Client: A glutamate on a surface loop of my target, a bacterial rhodanese-related sulfurtransferase, has two loops of my nanobody leaning against it.

The target: MLRERIKQMDLDFFAAGGPKIGLDAFLELWKKGEAILLDVRFEEEVELFKVGFGINIPLYKLPENLERLPKDKLIVTFCPEKVRATLAYSYLVSEGFENVKVLSASPSDIIAKVKPGFIKKLKEEKE

The starting nanobody: QVQLVESGGGLVQAGGSLRLSCTASGRTSGIYSMAWFRQAPGKERDRVSAIRWSDGSTWYHDSVKGRFTISRDNAKNTVYLQMNSLKPEDTAVYYCAALRWHPEYGGVLLYYWGQGTQVTVSS

The predicted pose of the binder on its target:
């Protein structure tokens, strides 16, 4: 599982974006119900700043909470500086999750994107 | 795109057997794995079994291990689910799913779904 995934990570793989997914691509899939965000920050961080788009499971609690993840969607891992998100990615792959990516966006990128215009368009597209 | 057609569902007595099949057509290049999901009334859709297209490795939900067998015919883009020793709790709509590779955005796997086939196990 993880061993086989790593063997696929050659130059072409990383040139095409590697294990990452950009914010626009994630939002497109999320709007279709095909992806969710897995926020692996601590609950204390989420109390100060909620990101949305999915579920919060702190990294250290992830092994005991895998059943909370949908099996039929892309899981996109998130944290502010990608370290915890990358560890979560690797762990999920080791547990047999085939469809996992790491969000290549910072919290400031998300804030800049989620504006009234984005919200209005989102409501219109749900119609 | 990828189109999936299931068959083989029906009514069977507890302890009986059924064999489901699912054929993929259309854009079948890039299929990474195929799977069976099931959804009982009032429950979430859950993965029953999967088979990786490249090497044939299989996965089974614990509730069906030893009773269900997934297999494939790559030449026909077809996956089968042999269901033995059926129980009333196996009653559900069974969905075929294909997890297909898309090179966009560094590669993303997306599920494509069949319309489902009803399996009813009477006691």
């Amino acid at each position: 599982m993880l061993r086989e995934r790593i063997k696929q990570m050659d130059l072409d793989f990383f040139a095409a974006g590697g294990p990452k997914i950009g914010l626009d691509a994630f939002l497109e899939l999320w709007k279709k119900g095909e992806a969710i965000l897995l926020d692996v920050r601590f609950e204390e961080e989420v109390e100060l700043f909620k990101v949305g788009f999915g579920i919060n499971i702190p990294l250290y609690k992830l092994p005991e909470n895998l059943e909370r993840l949908p099996k039929d969607k892309l899981i996109v891992t998130f944290c502010p500086e990608k370290v915890r998100a990358t560890l979560a990615y690797s762990y999920l792959v080791s547990e047999g999750f085939e469809n996992v990516k790491v969000l290549s966006a910072s919290p400031s990128d998300i804030i800049a994107k989620v504006k009234p215009g984005f919200i209005k368009k989102l409501k219109e597209e749900k119609e | 795109q990828v189109q999936l057609v299931e068959s083989g569902g029906g009514l069977v007595q507890a302890g009986g057997s059924l064999r489901l099949s699912c054929t993929a057509s259309g854009r079948t290049s890039g299929i990474y794995s195929m799977a069976w999901f099931r959804q009982a009334p009032g429950k979430e859709r859950d993965r029953v079994s999967a088979i990786r297209w490249s090497d044939g490795s299989t996965w089974y939900h614990d509730s069906v291990k030893g009773r269900f067998t997934i297999s494939r015919d790559n030449a026909k883009n077809t996956v089968y689910l042999q269901m033995n020793s059926l129980k009333p709790e196996d009653t559900a709509v069974y969905y075929c799913a294909a997890l297909r590779w898309h090179p966009e955005y560094g590669g993303v796997l997306l599920y494509y779904w069949g319309q489902g086939t009803q399996v009813t196990v009477s006691s």

What holds them together?

Consultant: That glutamate is Glu98, touched by the binder's Tyr32 and Leu99. The CDR3 backbone hydrogen-bonds to the target's strand residues Asn99 and Lys101, while framework aromatics rest on target Lys71 and Asp72. Numbering is sequential along each chain, not by an antibody scheme. All structures and outcomes here come from computation, not experiment.

Client: Taking that as the working design, does L110R, in CDR3, make a poorer binder?

Consultant: No, a better one is predicted, and it becomes the working design. Leucine rests on the target's Leu29, whereas arginine forms a salt bridge with Glu34, probably outweighing the like charge of nearby target Lys32. Binder Arg47 also gains a hydrogen bond to the target's Gly96 backbone.

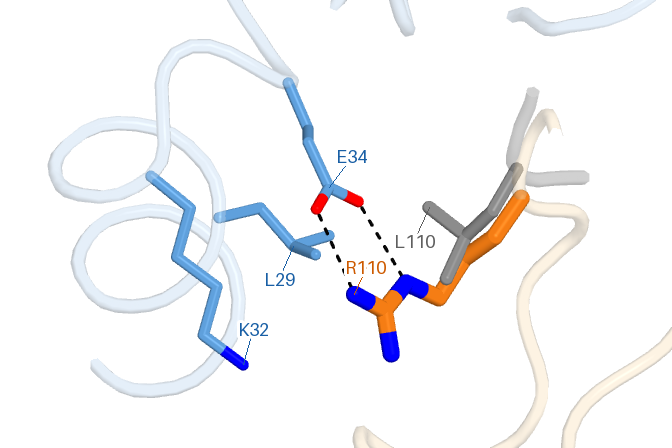
L110R beside target Leu29, Lys32 and Glu34, with the old side chain gray, the new orange and the target's residues blue. In every panel, a dashed line is a polar contact in that particular model; only those that persist from model to model count as bonds in the text.

Client: Are Y105F, L109I and R110K together stronger or weaker?

Consultant: Far weaker, by prediction. No reliable pose emerges, so I cannot trace the CDR3 contacts or blame any one replacement.

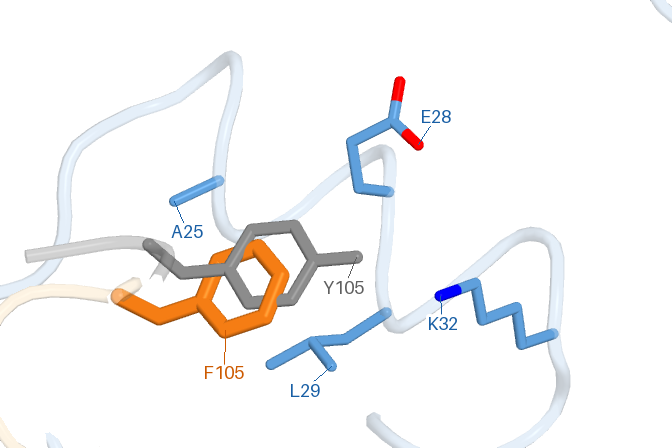
Y105F with target Ala25, Glu28, Leu29 and Lys32.

Client: Does Y111F improve affinity?

Consultant: No, predicted affinity is steady, and tyrosine stays. Either CDR3 ring lies against target Asp72, suggesting that the hydroxyl adds little. Binder Arg47 loses its backbone hydrogen bond at no evident cost.

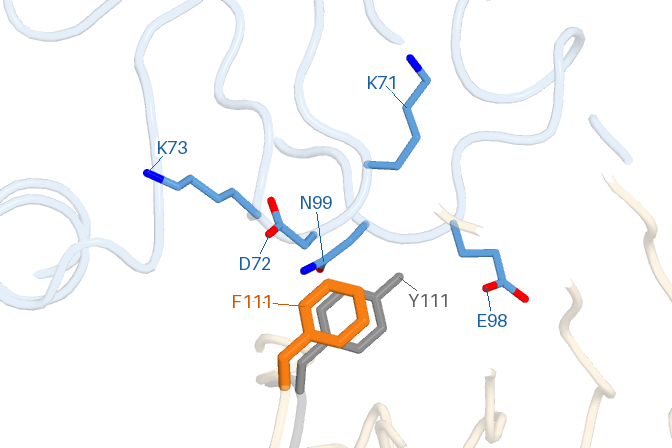
Y111F with target Lys71, Asp72 and Lys73.

Client: Would Y105V bind better or worse?

Consultant: Neither; it is modelled as about the same and is not adopted. Tyrosine covers the target's helical Ala25, Glu28 and Leu29 and hydrogen-bonds to Lys32, while valine only grazes Ala25. The contacts don't explain why losing so much costs so little.

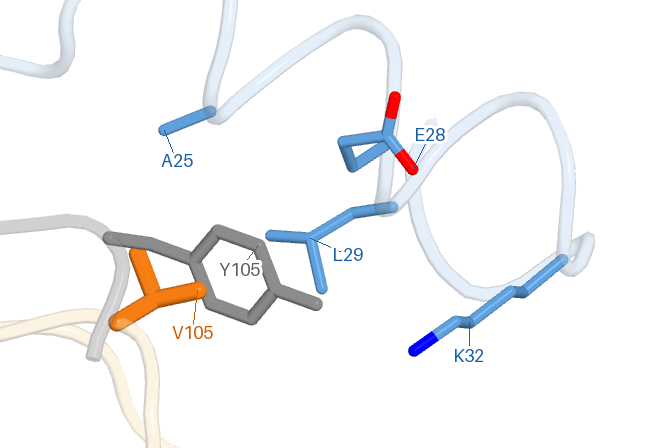
Y105V with target Ala25, Glu28, Leu29 and Lys32.

Client: Is A50F, in CDR2, a gain or a loss?

Consultant: A large predicted gain, and we carry it forward. Alanine hardly reaches target Glu98, but phenylalanine lies against both Glu98 and Met1, apparently filling empty space with a nonpolar ring. Binder Arg52 also gains a salt bridge to Glu98, and Arg47 settles against target Lys71.

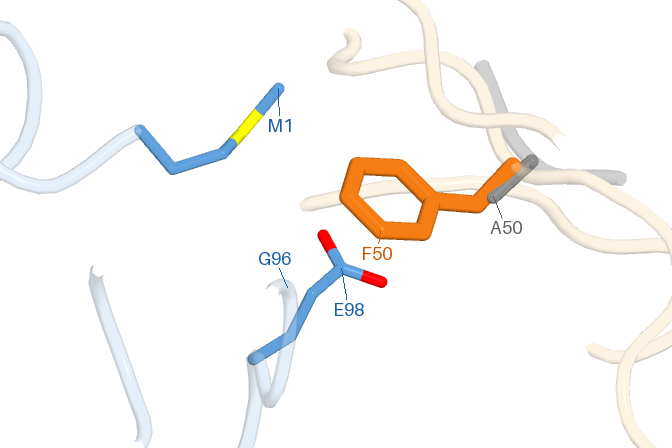
A50F with target Met1, Gly96 and Glu98.

Client: Does Y105F alone make a poorer binder?

Consultant: No, an equivalent one is expected, so the working design stands. The ring still covers target Ala25 and Glu28, and the Leu29 contact and Lys32 hydrogen bond seem dispensable.

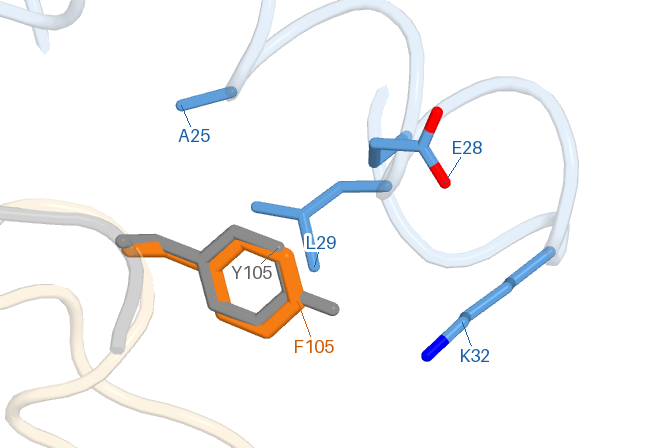
Y105F with target Ala25, Glu28, Leu29 and Lys32.

Client: Is Y32I, in CDR1, stronger or weaker?

Consultant: Much weaker in the prediction. In the working design, this tyrosine hydrogen-bonds to the target's helical Arg5. Isoleucine, shorter and without a polar tip, makes no lasting contact.

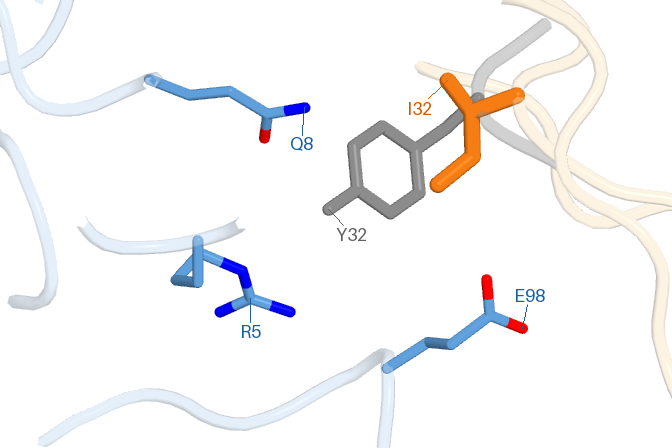
Y32I with target Arg5, Gln8 and Glu98.

Client: Do Y105F, L109F and R110H together improve affinity?

Consultant: No, computed affinity drops sharply. Phe105 keeps some helix contact, but Phe109 loses leucine's backbone hydrogen bond to target Asn99, and His110 reduces the Glu34 salt bridge to a hydrogen bond. Since Y105F alone is neutral, suspicion falls on the other two.

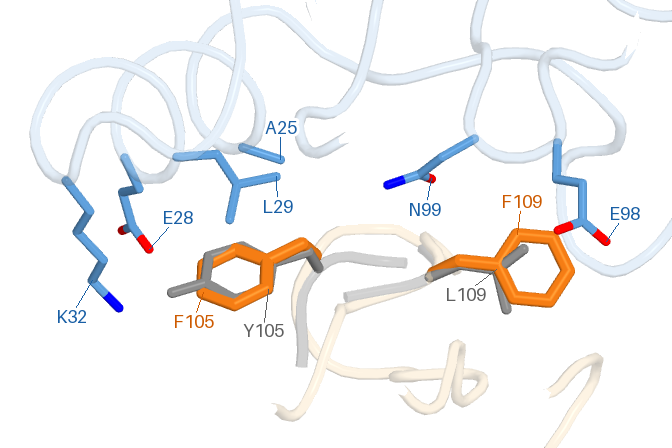
Y105F and L109F with target Ala25, Leu29, Glu98 and Asn99.

Client: Would Y32S bind better or worse?

Consultant: Worse than the working design, as modelled. Serine has a hydroxyl but presumably lacks the reach for target Arg5, and it finds no other steady partner. Binder Arg52's salt bridge to Glu98 also goes.

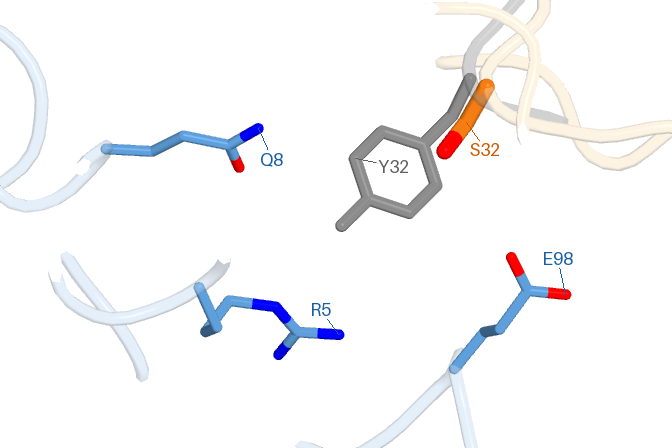
Y32S with target Arg5, Gln8 and Glu98.

Client: Is R110Y a gain or a loss?

Consultant: Seemingly a loss, going by the prediction. The uncharged ring only brushes target Glu34 and Asn99, which probably cannot make up for the salt bridge. Binder Leu99 also leaves Asn99, though Leu109 moves against it.

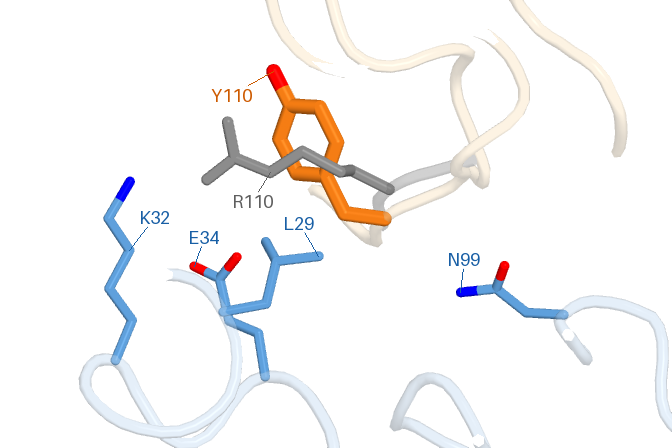
R110Y with target Leu29, Lys32, Glu34 and Asn99.

Client: Do D55G, Y105V and R110G together make a poorer binder?

Consultant: No, a predicted equivalent in a shifted pose, which we don't adopt. Removing CDR2's Asp55 takes a negative charge away from target Glu4, which now pairs with binder Arg52 and Ser57. Val105 and Gly110 take over the backbone hydrogen bonds to target Lys101 and Asn99 from Gly107 and Leu109. This rearrangement may offset the missing Glu34 salt bridge.

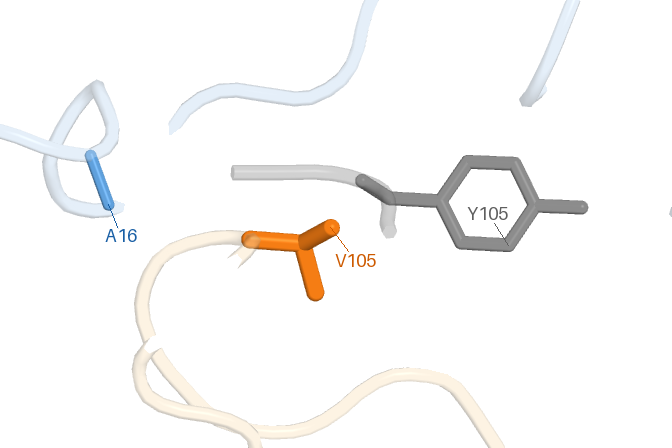
Y105V near target Ala16, with the old binder laid onto the new pose.

Client: Are F50W, S57H and R110S together stronger or weaker?

Consultant: Predicted to be weaker. In CDR2, Trp50 keeps phenylalanine's contacts and adds a hydrogen bond to the target's Gly96 backbone, while His57 reaches Met1 and Glu4, which serine does not. However, Ser110 gives up the salt bridge to target Glu34, and Arg52 loses its bridge to Glu98. Those losses may outweigh the additions, but this round isolates no replacement.

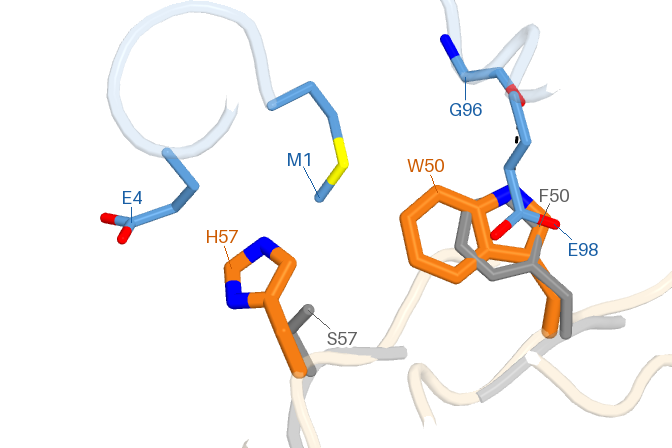
F50W and S57H with target Met1, Glu4, Gly96 and Glu98.

Client: Does Y32Q improve affinity?

Consultant: No, modelled affinity drops. Glutamine can hydrogen-bond, yet it holds neither target Arg5 nor anything else, and the Arg52 salt bridge disappears again. With isoleucine and serine also falling short, I infer that the position needs tyrosine's rigid ring, its reach, or both.

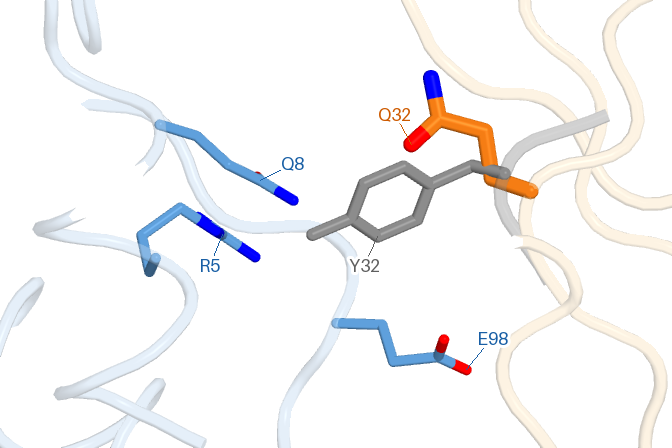
Y32Q with target Arg5, Gln8 and Glu98.

Client: Would R100A, Y105F and G106E together bind better or worse?

Consultant: Better, by prediction, and all three CDR3 replacements join the working design. Glu106 lies against target Ala16, which glycine scarcely touches, and Phe105 stays on Ala25 and Glu28. Position 100 has no steady contact either way. Binder Arg110 no longer crowds the positive target Lys32. That relief or the Ala16 contact could help, but I cannot assign the credit.

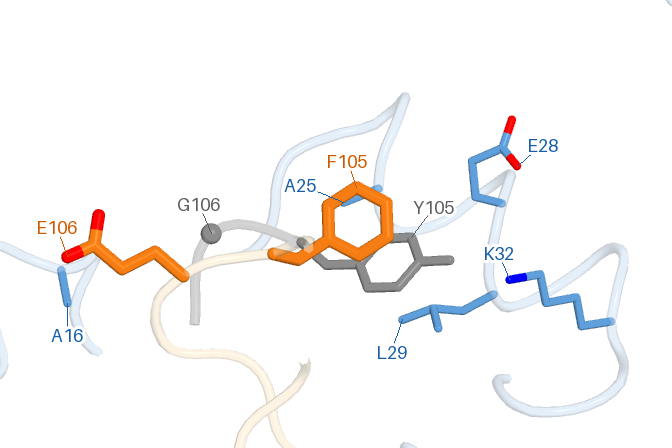
Y105F and G106E with target Ala16, Ala25 and Glu28.

Client: Are S54K, E104K and V108I together a gain or a loss?

Consultant: A predicted gain, so they are kept. In CDR3, reversing the charge at 104 turns a residue without a steady partner into a salt bridge with target Glu28. Ile108 keeps valine's contact with target Ile21 and, being larger, adds Lys101. In CDR2, Lys54 gives up serine's faint contact with target Gln8. The CDR3 pair seems the likelier cause, though neither is tested alone.

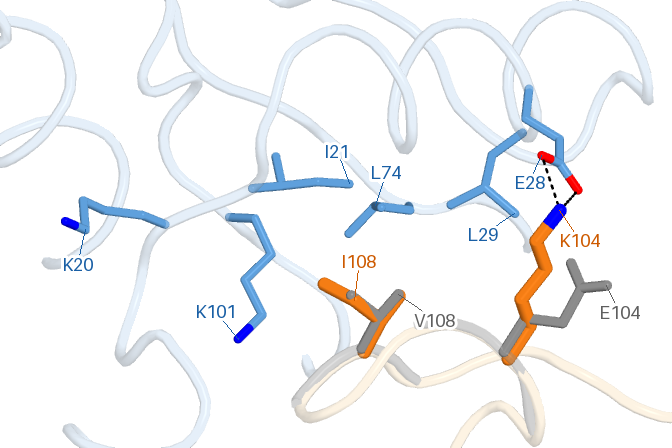
V108I and E104K with target Ile21, Glu28 and Lys101.

Client: Does R52P, in CDR2, make a poorer binder?

Consultant: No, a better one is predicted, and proline stays. By now Arg52 only skims target Gln8 and Glu98, so little is given up. Proline makes no steady contact itself, but binder Phe50 gains one with target Gly96. A stiffer loop may seat that ring more snugly, though this is an inference.

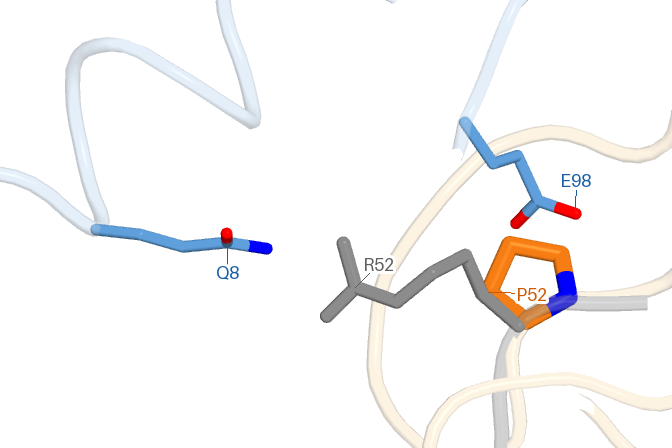
R52P with target Gln8 and Glu98.

Client: Which design is best overall?

Consultant: This one, predicted to bind far better than the start, with a confidently modelled interface. It carries A50F, R52P, S54K, R100A, E104K, Y105F, G106E, V108I and L110R.

Its sequence: QVQLVESGGGLVQAGGSLRLSCTASGRTSGIYSMAWFRQAPGKERDRVSFIPWKDGSTWYHDSVKGRFTISRDNAKNTVYLQMNSLKPEDTAVYYCAALAWHPKFEGILRYYWGQGTQVTVSS

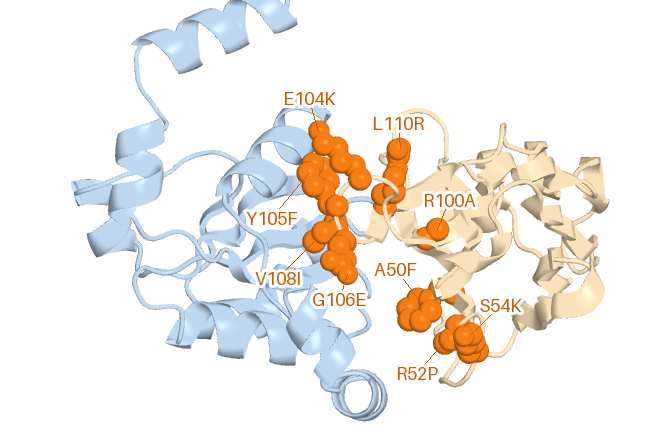
The whole final complex, target pale blue and binder pale orange, with side chains that differ from the start as orange spheres.

Client: What does this target want from a binder?

Consultant: The predictions favor an aromatic ring at binder position 50, covering target Met1, Gly96 and Glu98, with proline nearby at 52. They favor tyrosine at 32, which meets target Gln8 in the final model, and arginine at 110, facing Glu34. Lysine at 104 opposite target Glu28, glutamate at 106 on Ala16 and isoleucine at 108 on Ile21 also fit, though their support comes only from combined replacements.

Beneath these, the backbone at binder positions 107 and 109 grips target Lys101 and Asn99, while Phe37, Arg45, Arg47, Tyr111 and Trp113 gather around target Lys71 and Asp72. Position 105 tolerates tyrosine, phenylalanine or valine, and 111 accepts either ring.

The predictions argue against smaller, nonaromatic residues at 32, against changing 109 and 110 together, and against giving up the salt bridge to target Glu34 unless the pose compensates.